A phenylalanine juts from the end of a helix on formate dehydrogenase from Gammaproteobacteria. Beside it lies a patch of methionine, leucine and isoleucine, rimmed by histidines and other polar side chains. This is the site for an 88-residue minibinder.

Target sequence: MSHRTQNLIKMINQIADHTPLKDGDEKAAEVVAAHIQKFWAQPMRADIKHYLETDGSELNVLAAKAVRLL

Starting binder: MSLIDRVYKAAEKAKSSGSAEDFRDFLYRLRDAANKKDSEIAEAIRKEVNAFLDEFDEDRLASLSSEEIKDLLSMAITFLDILDDDDD

Modelled complex:
Amino acid sequence: MSHRTQNLIKMINQIADHTPLKDGDEKAAEVVAAHIQKFWAQPMRADIKHYLETDGSELNVLAAKAVRLL
Amino acid sequence: MSLIDRVYKAAEKAKSSGSAEDFRDFLYRLRDAANKKDSEIAEAIRKEVNAFLDEFDEDRLASLSSEEIKDLLSMAITFLDILDDDDD
């Protein structure tokens, strides 16, 4: 796994860990996904999507849900 | 002392004090450091910090508990580590 992909995983896991779950997991995943679509360049989004398709094991549950919505 | 080293010092100060003022100073310094890098990760980090500062003005930051500030600081320090590691 590339050094860049390791850093993207750390970023989205932190974003997910700081996203409120009060409205349920699906809404929280939508919030994280919207965040990534707004702030991450397309190549970063492509890299994290590829990681989920080929492995995904280091993404926390909410982060993985969010990546599926990208 | 490098720019990134000054940001780490600001992070240490904010961690020690737990104060909104020190946390806000740290965020400004983190953004300044991200602005010096020409990378996609640096751009994402500066966008994160700008969005947070737009949502949390001075009064709203002052309303956060010390525990809430330390929680946000932990996340922001992770972004600082990533920025520091993101070298061309």

All structures and binding effects here are predictions, and nothing has been measured. The binder faces the site with helices 3 and 5. Each mutant is made from the best design so far, called the reference, and compared with it. Replacements are always in the binder.

Problem: What do I41F, K47I and E48L in helix 3 do together with M75K in helix 5?

Solution: The calculation strongly disfavors them. Originally, I41 rests on target L8, K47 and E48 on target F39, and M75 on target I15 and H18, while E48 hydrogen-bonds to target H35. The mutant cannot be placed reliably, so its contacts offer no explanation.

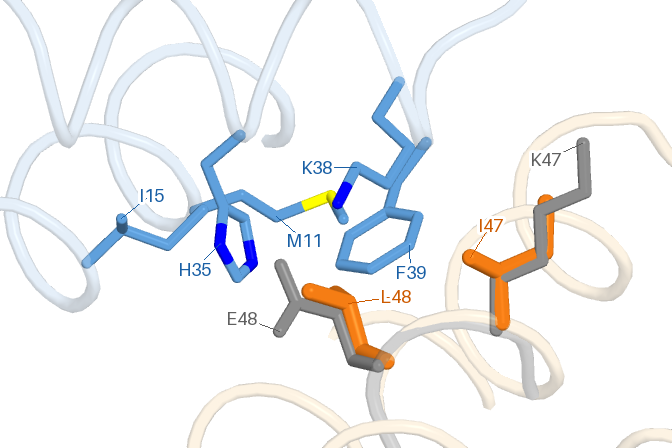
E48L and K47I on the earlier pose, with old side chains gray, new ones orange, and target residues, including H35 and F39, blue. Dashes in these pictures mark polar contacts in a single prediction; the discussion ignores those that don't recur across predictions.

Problem: How does A44Y in helix 3 fare?

Solution: The modelled interface deteriorates sharply. Alanine touches target M44, whereas tyrosine also reaches target M11, F39 and W40 and hydrogen-bonds to H35. But the binder shifts, losing contacts elsewhere with target L8, F39 and N7. The ring probably needs more room than this position offers.

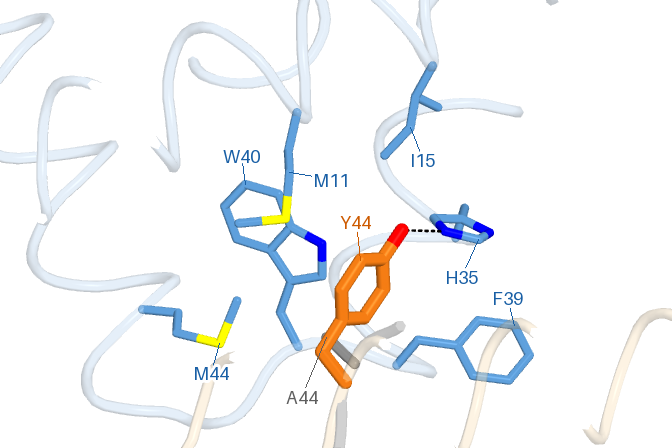
A44Y among target M11, H35, F39, W40 and M44.

Problem: What about E48Y, one turn along?

Solution: The modelled interface improves, and this mutant becomes the reference. Glutamate's hydrogen bond to target H35 and contact with F39 give way to a ring lying against H35. Removing a charge beside a hydrophobic patch may be what helps.

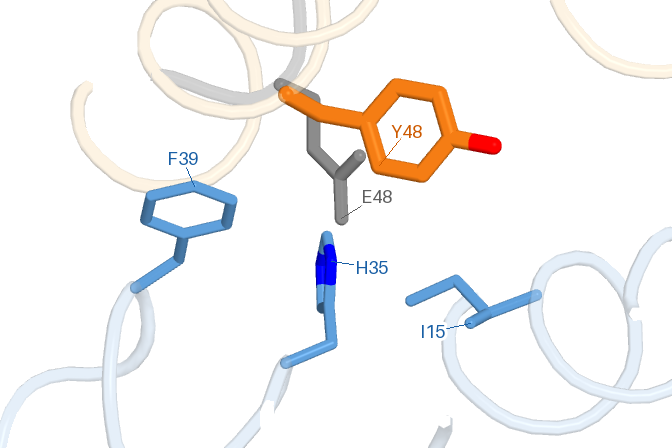
E48Y beside target I15, H35 and F39.

Problem: What follows from A44I, K47R, D71N and D85E?

Solution: The set is heavily disfavored by the calculation. I44 adds target M11 to its contacts, but R47 only grazes target F39, and N71 loses the hydrogen bond to target H18. E85 trades hydrogen bonds with target H3 and N7 for a salt bridge to K10. No single replacement can be blamed.

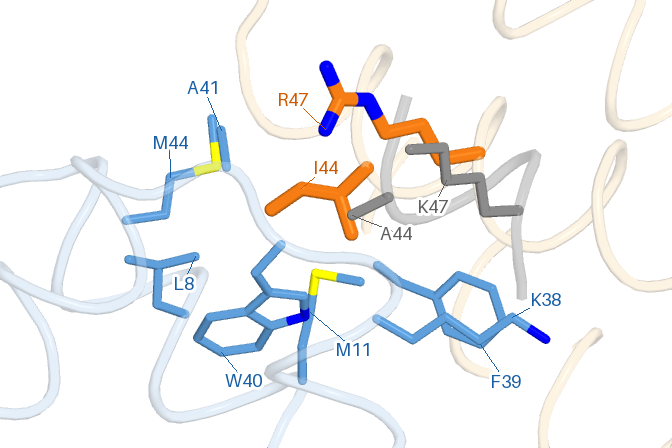
A44I and K47R with target M11, F39 and M44.

Problem: How do I45L, D71I, M75I and F79Y work together?

Solution: The modelled interface deteriorates greatly. Y79 leaves target I15 and gains hydrogen bonds to H35 and W40. Meanwhile, I71 exchanges the bond to target H18 for contact with P20, I75 comes away from target Q14 and H18, and L45 has no lasting partner. The new bonds apparently cannot repay these losses.

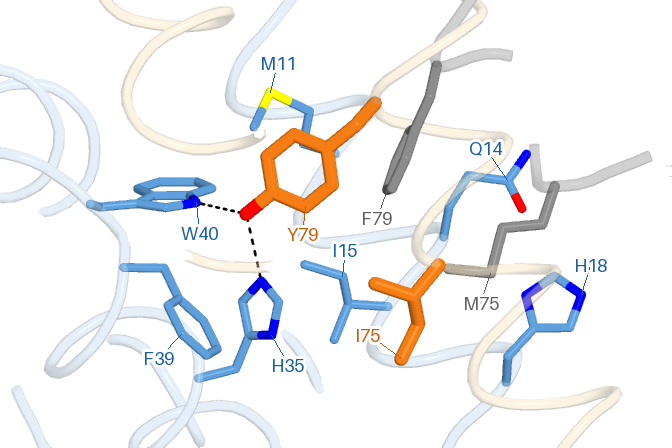
F79Y and M75I near target M11, H18, H35 and W40.

Problem: What happens with E40D, A44S, Y48Q and D71S?

Solution: The calculation favors this mutant, and all four replacements enter the reference. D40 keeps the salt bridge to target R4 while letting go of A41 and P43. S44 stays against target M44 and adds a hydrogen bond to the F39 backbone. Q48 hydrogen-bonds to target H35 and regains F39, and S71 bonds to target H18 through both backbone and side chain. Compact polar groups seem to suit these spots, though their contributions cannot be separated here.

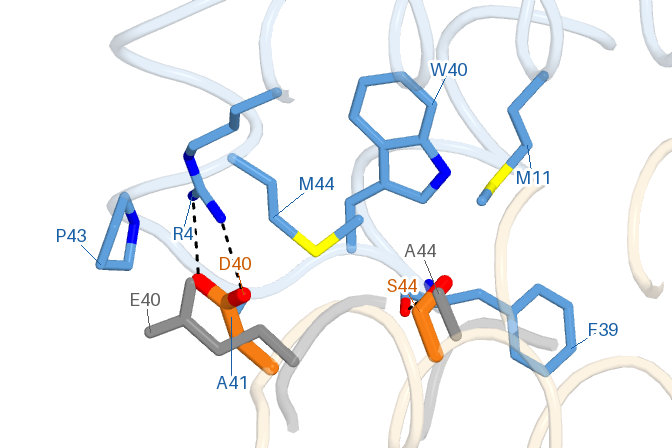
E40D and A44S with target R4, F39 and M44.

Problem: What does K47R do alone?

Solution: The modelled interface is about as good as before, and the reference keeps lysine. Both side chains lie against target F39. Arginine adds a hydrogen bond to the target K38 backbone, perhaps too exposed to water to matter.

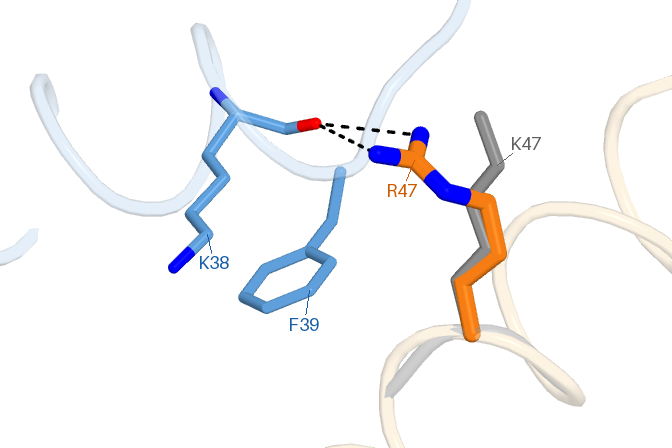
K47R beside target K38 and F39.

Problem: How does I82V in helix 5 compare?

Solution: The calculation has no real preference, so isoleucine stays. The shorter valine holds target N7 and M11 but releases K10. Binder T78 picks up that lysine, which may compensate.

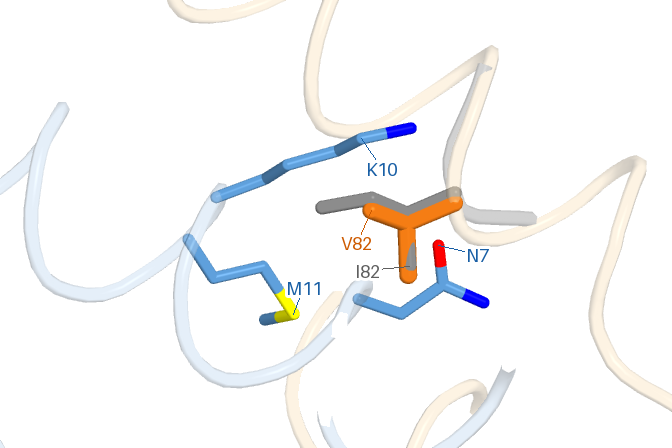
I82V with target N7, K10 and M11.

Problem: What is the effect of M75I by itself?

Solution: The modelled interface holds level, and methionine stays. Isoleucine keeps target H18 but loses Q14, which gains a backbone hydrogen bond with binder S74. Binder S71 swaps its backbone bond to target H18 for packing. These small exchanges appear to cancel.

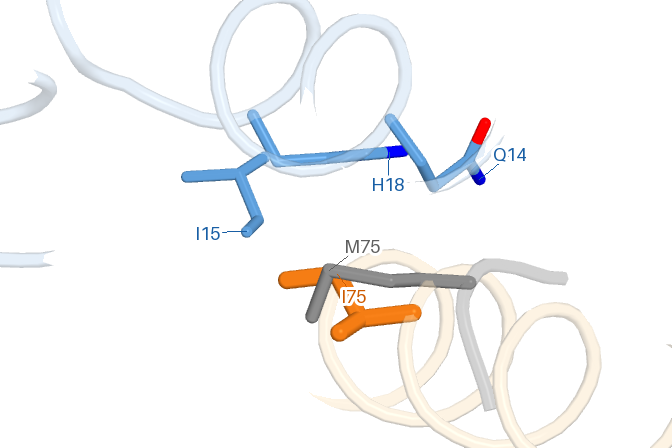
M75I near target Q14, I15 and H18.

Problem: What comes of K47P, A51F, M75E and F79W?

Solution: The mutant is strongly disfavored by the calculation. In the reference, K47 and A51 meet target F39, M75 meets target Q14 and H18, and F79 covers target M11. No dependable pose emerges afterward. Proline within a helix, larger rings and a new charge are all plausible causes.

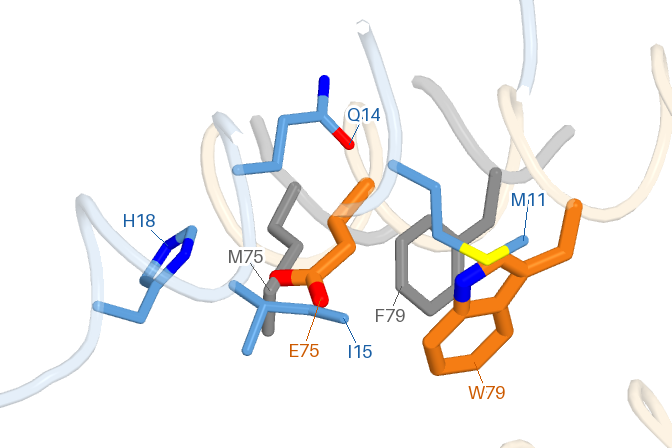
M75E and F79W with target M11, Q14, I15 and H18.

Problem: What if S71D restores the original aspartate?

Solution: The modelled interface deteriorates badly. Serine's hydrogen bonds to target H18 vanish, aspartate finds no stable partner, and the binder sits differently. Aspartate does bond to that histidine in earlier designs, so its effect seems to depend on the rest of the interface.

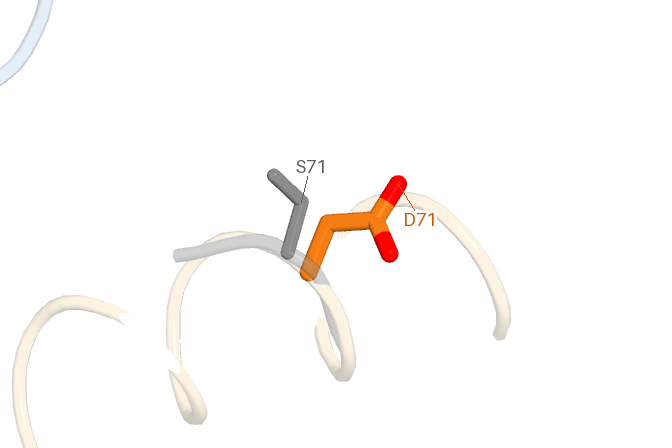
S71D, with the old binder laid onto the new pose and no target residue near enough to draw.

Problem: Where does I82M lead?

Solution: The calculation disfavors it by a wide margin. Methionine keeps target N7 and M11 but moves from K10 to L8. Binder I41 loses target L8, and binder D40 loses target R4 and M44. The longer side chain may displace helix 3, outweighing new polar links to target Q14 and K10.

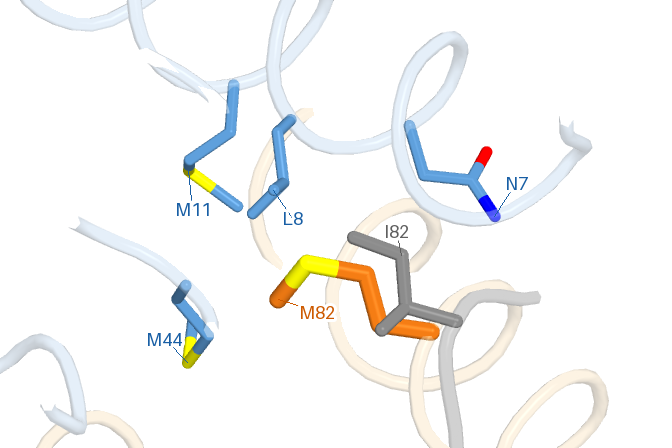
I82M near target N7, L8, M11 and M44, with the old binder laid onto the new pose.

Problem: How does K36A in helix 2 turn out?

Solution: The calculation is essentially indifferent, and the reference stands. Neither lysine nor alanine makes lasting contact with the target, which likely explains the tie.

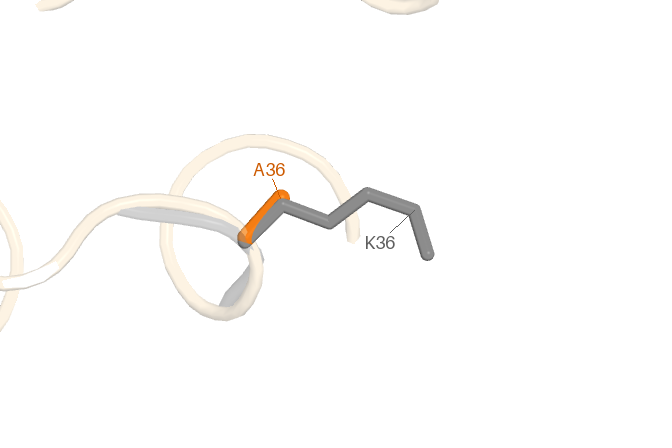
K36A, with no target residue near enough to draw.

Problem: What results from K47G, Q48M, L72F and D85A?

Solution: The modelled interface deteriorates steeply. G47 barely reaches target F39, and F72 loses leucine's faint touch on target H18. M48 preserves packing without the hydrogen bond to target H35, while A85 gives up the bonds to target H3 and N7. Lost polar contacts and a helix loosened by glycine could both contribute.

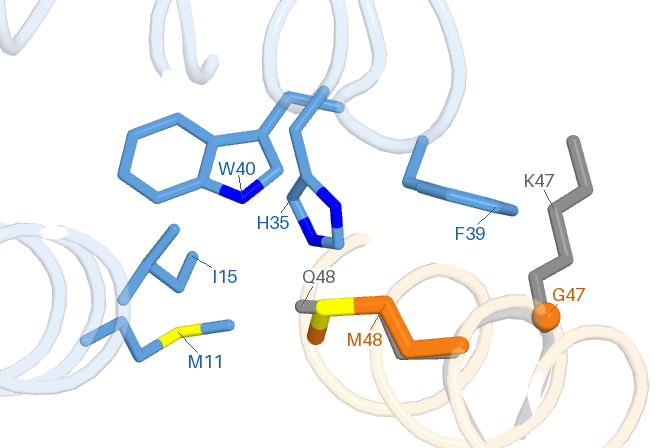
Q48M and K47G near target H35, F39 and W40.

Problem: How about D40L, Q48M, M75R and I82A?

Solution: This combination is heavily disfavored by the calculation. L40 touches target P43 and M44 but cannot form the salt bridge to R4, and M48 again lacks the bond to target H35. R75 moves from target Q14 and H18 to I15, and A82 loses target K10. Binder I41 and I45 also lose their packing, suggesting widespread loosening.

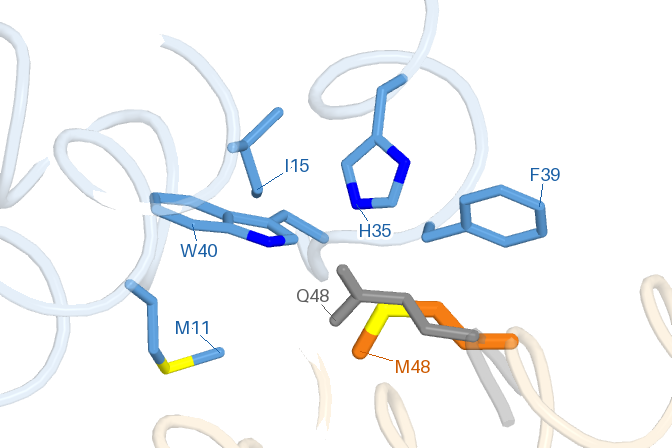
Q48M with target M11, I15, H35, F39 and W40.

Problem: What do A51D, S71A, M75L and I82L bring?

Solution: The calculation strongly disfavors them. The original residues contact target F39, H18, Q14 and the stretch around M11, but the mutant has no trustworthy placement to compare. A charge beside target F39 or the missing serine hydroxyl might contribute.

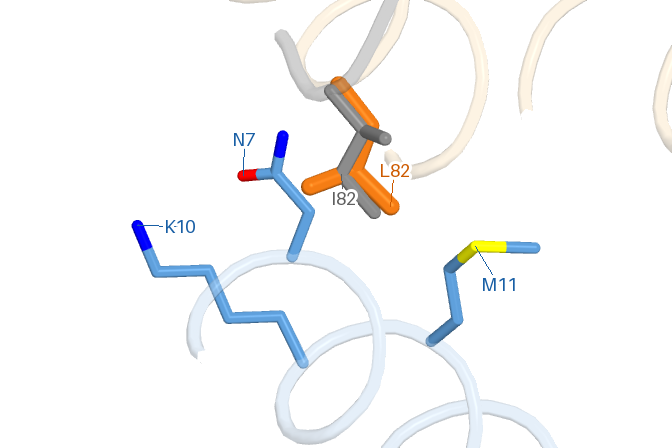
I82L beside target N7, K10 and M11.

Problem: What does S71Y change?

Solution: The modelled interface comes out about even, so serine stays. Tyrosine retains the backbone hydrogen bond with target H18, packs against that histidine in place of serine's side-chain bond, and bonds to the target D17 backbone. This edge position appears to have room for a ring.

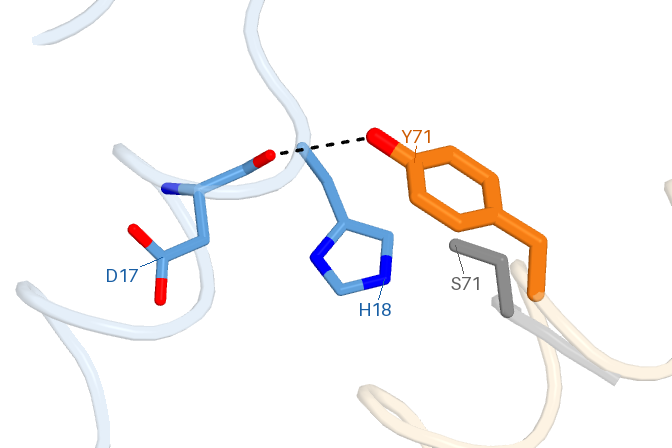
S71Y beside target D17 and H18.

The best design overall carries E40D, A44S, E48Q and D71S, and the calculation strongly favors it over the start.

Final binder: MSLIDRVYKAAEKAKSSGSAEDFRDFLYRLRDAANKKDSDIAESIRKQVNAFLDEFDEDRLASLSSEEIKSLLSMAITFLDILDDDDD

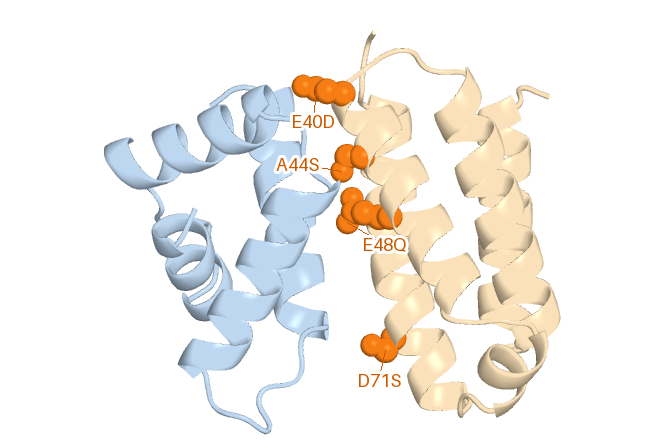
The final complex, with the target pale blue, the binder pale orange, and side chains that differ from the start as orange spheres.

The predictions favor a hydrophobic center held in place by polar contacts. Binder I41, I45, F79 and I82 cover target L8, M11 and M44. At position 82, branched isoleucine or valine fits, whereas methionine is disfavored. Binder K47 and A51 flank target F39, and binder M75 and T78 lie along target Q14, with arginine tolerated at 47 and isoleucine at 75.

Around that center, the preferred binder has an acid at 40 for target R4, a small residue such as serine at 44 beside the target F39 backbone, and uncharged glutamine at 48 for target H35. Serine or tyrosine at 71 engages target H18, and aspartate at 85 reaches target H3 and N7. The predictions argue against a bulky ring at 44, against returning aspartate to 71 in this interface, and against gaining local contacts at the cost of unseating the surrounding ones.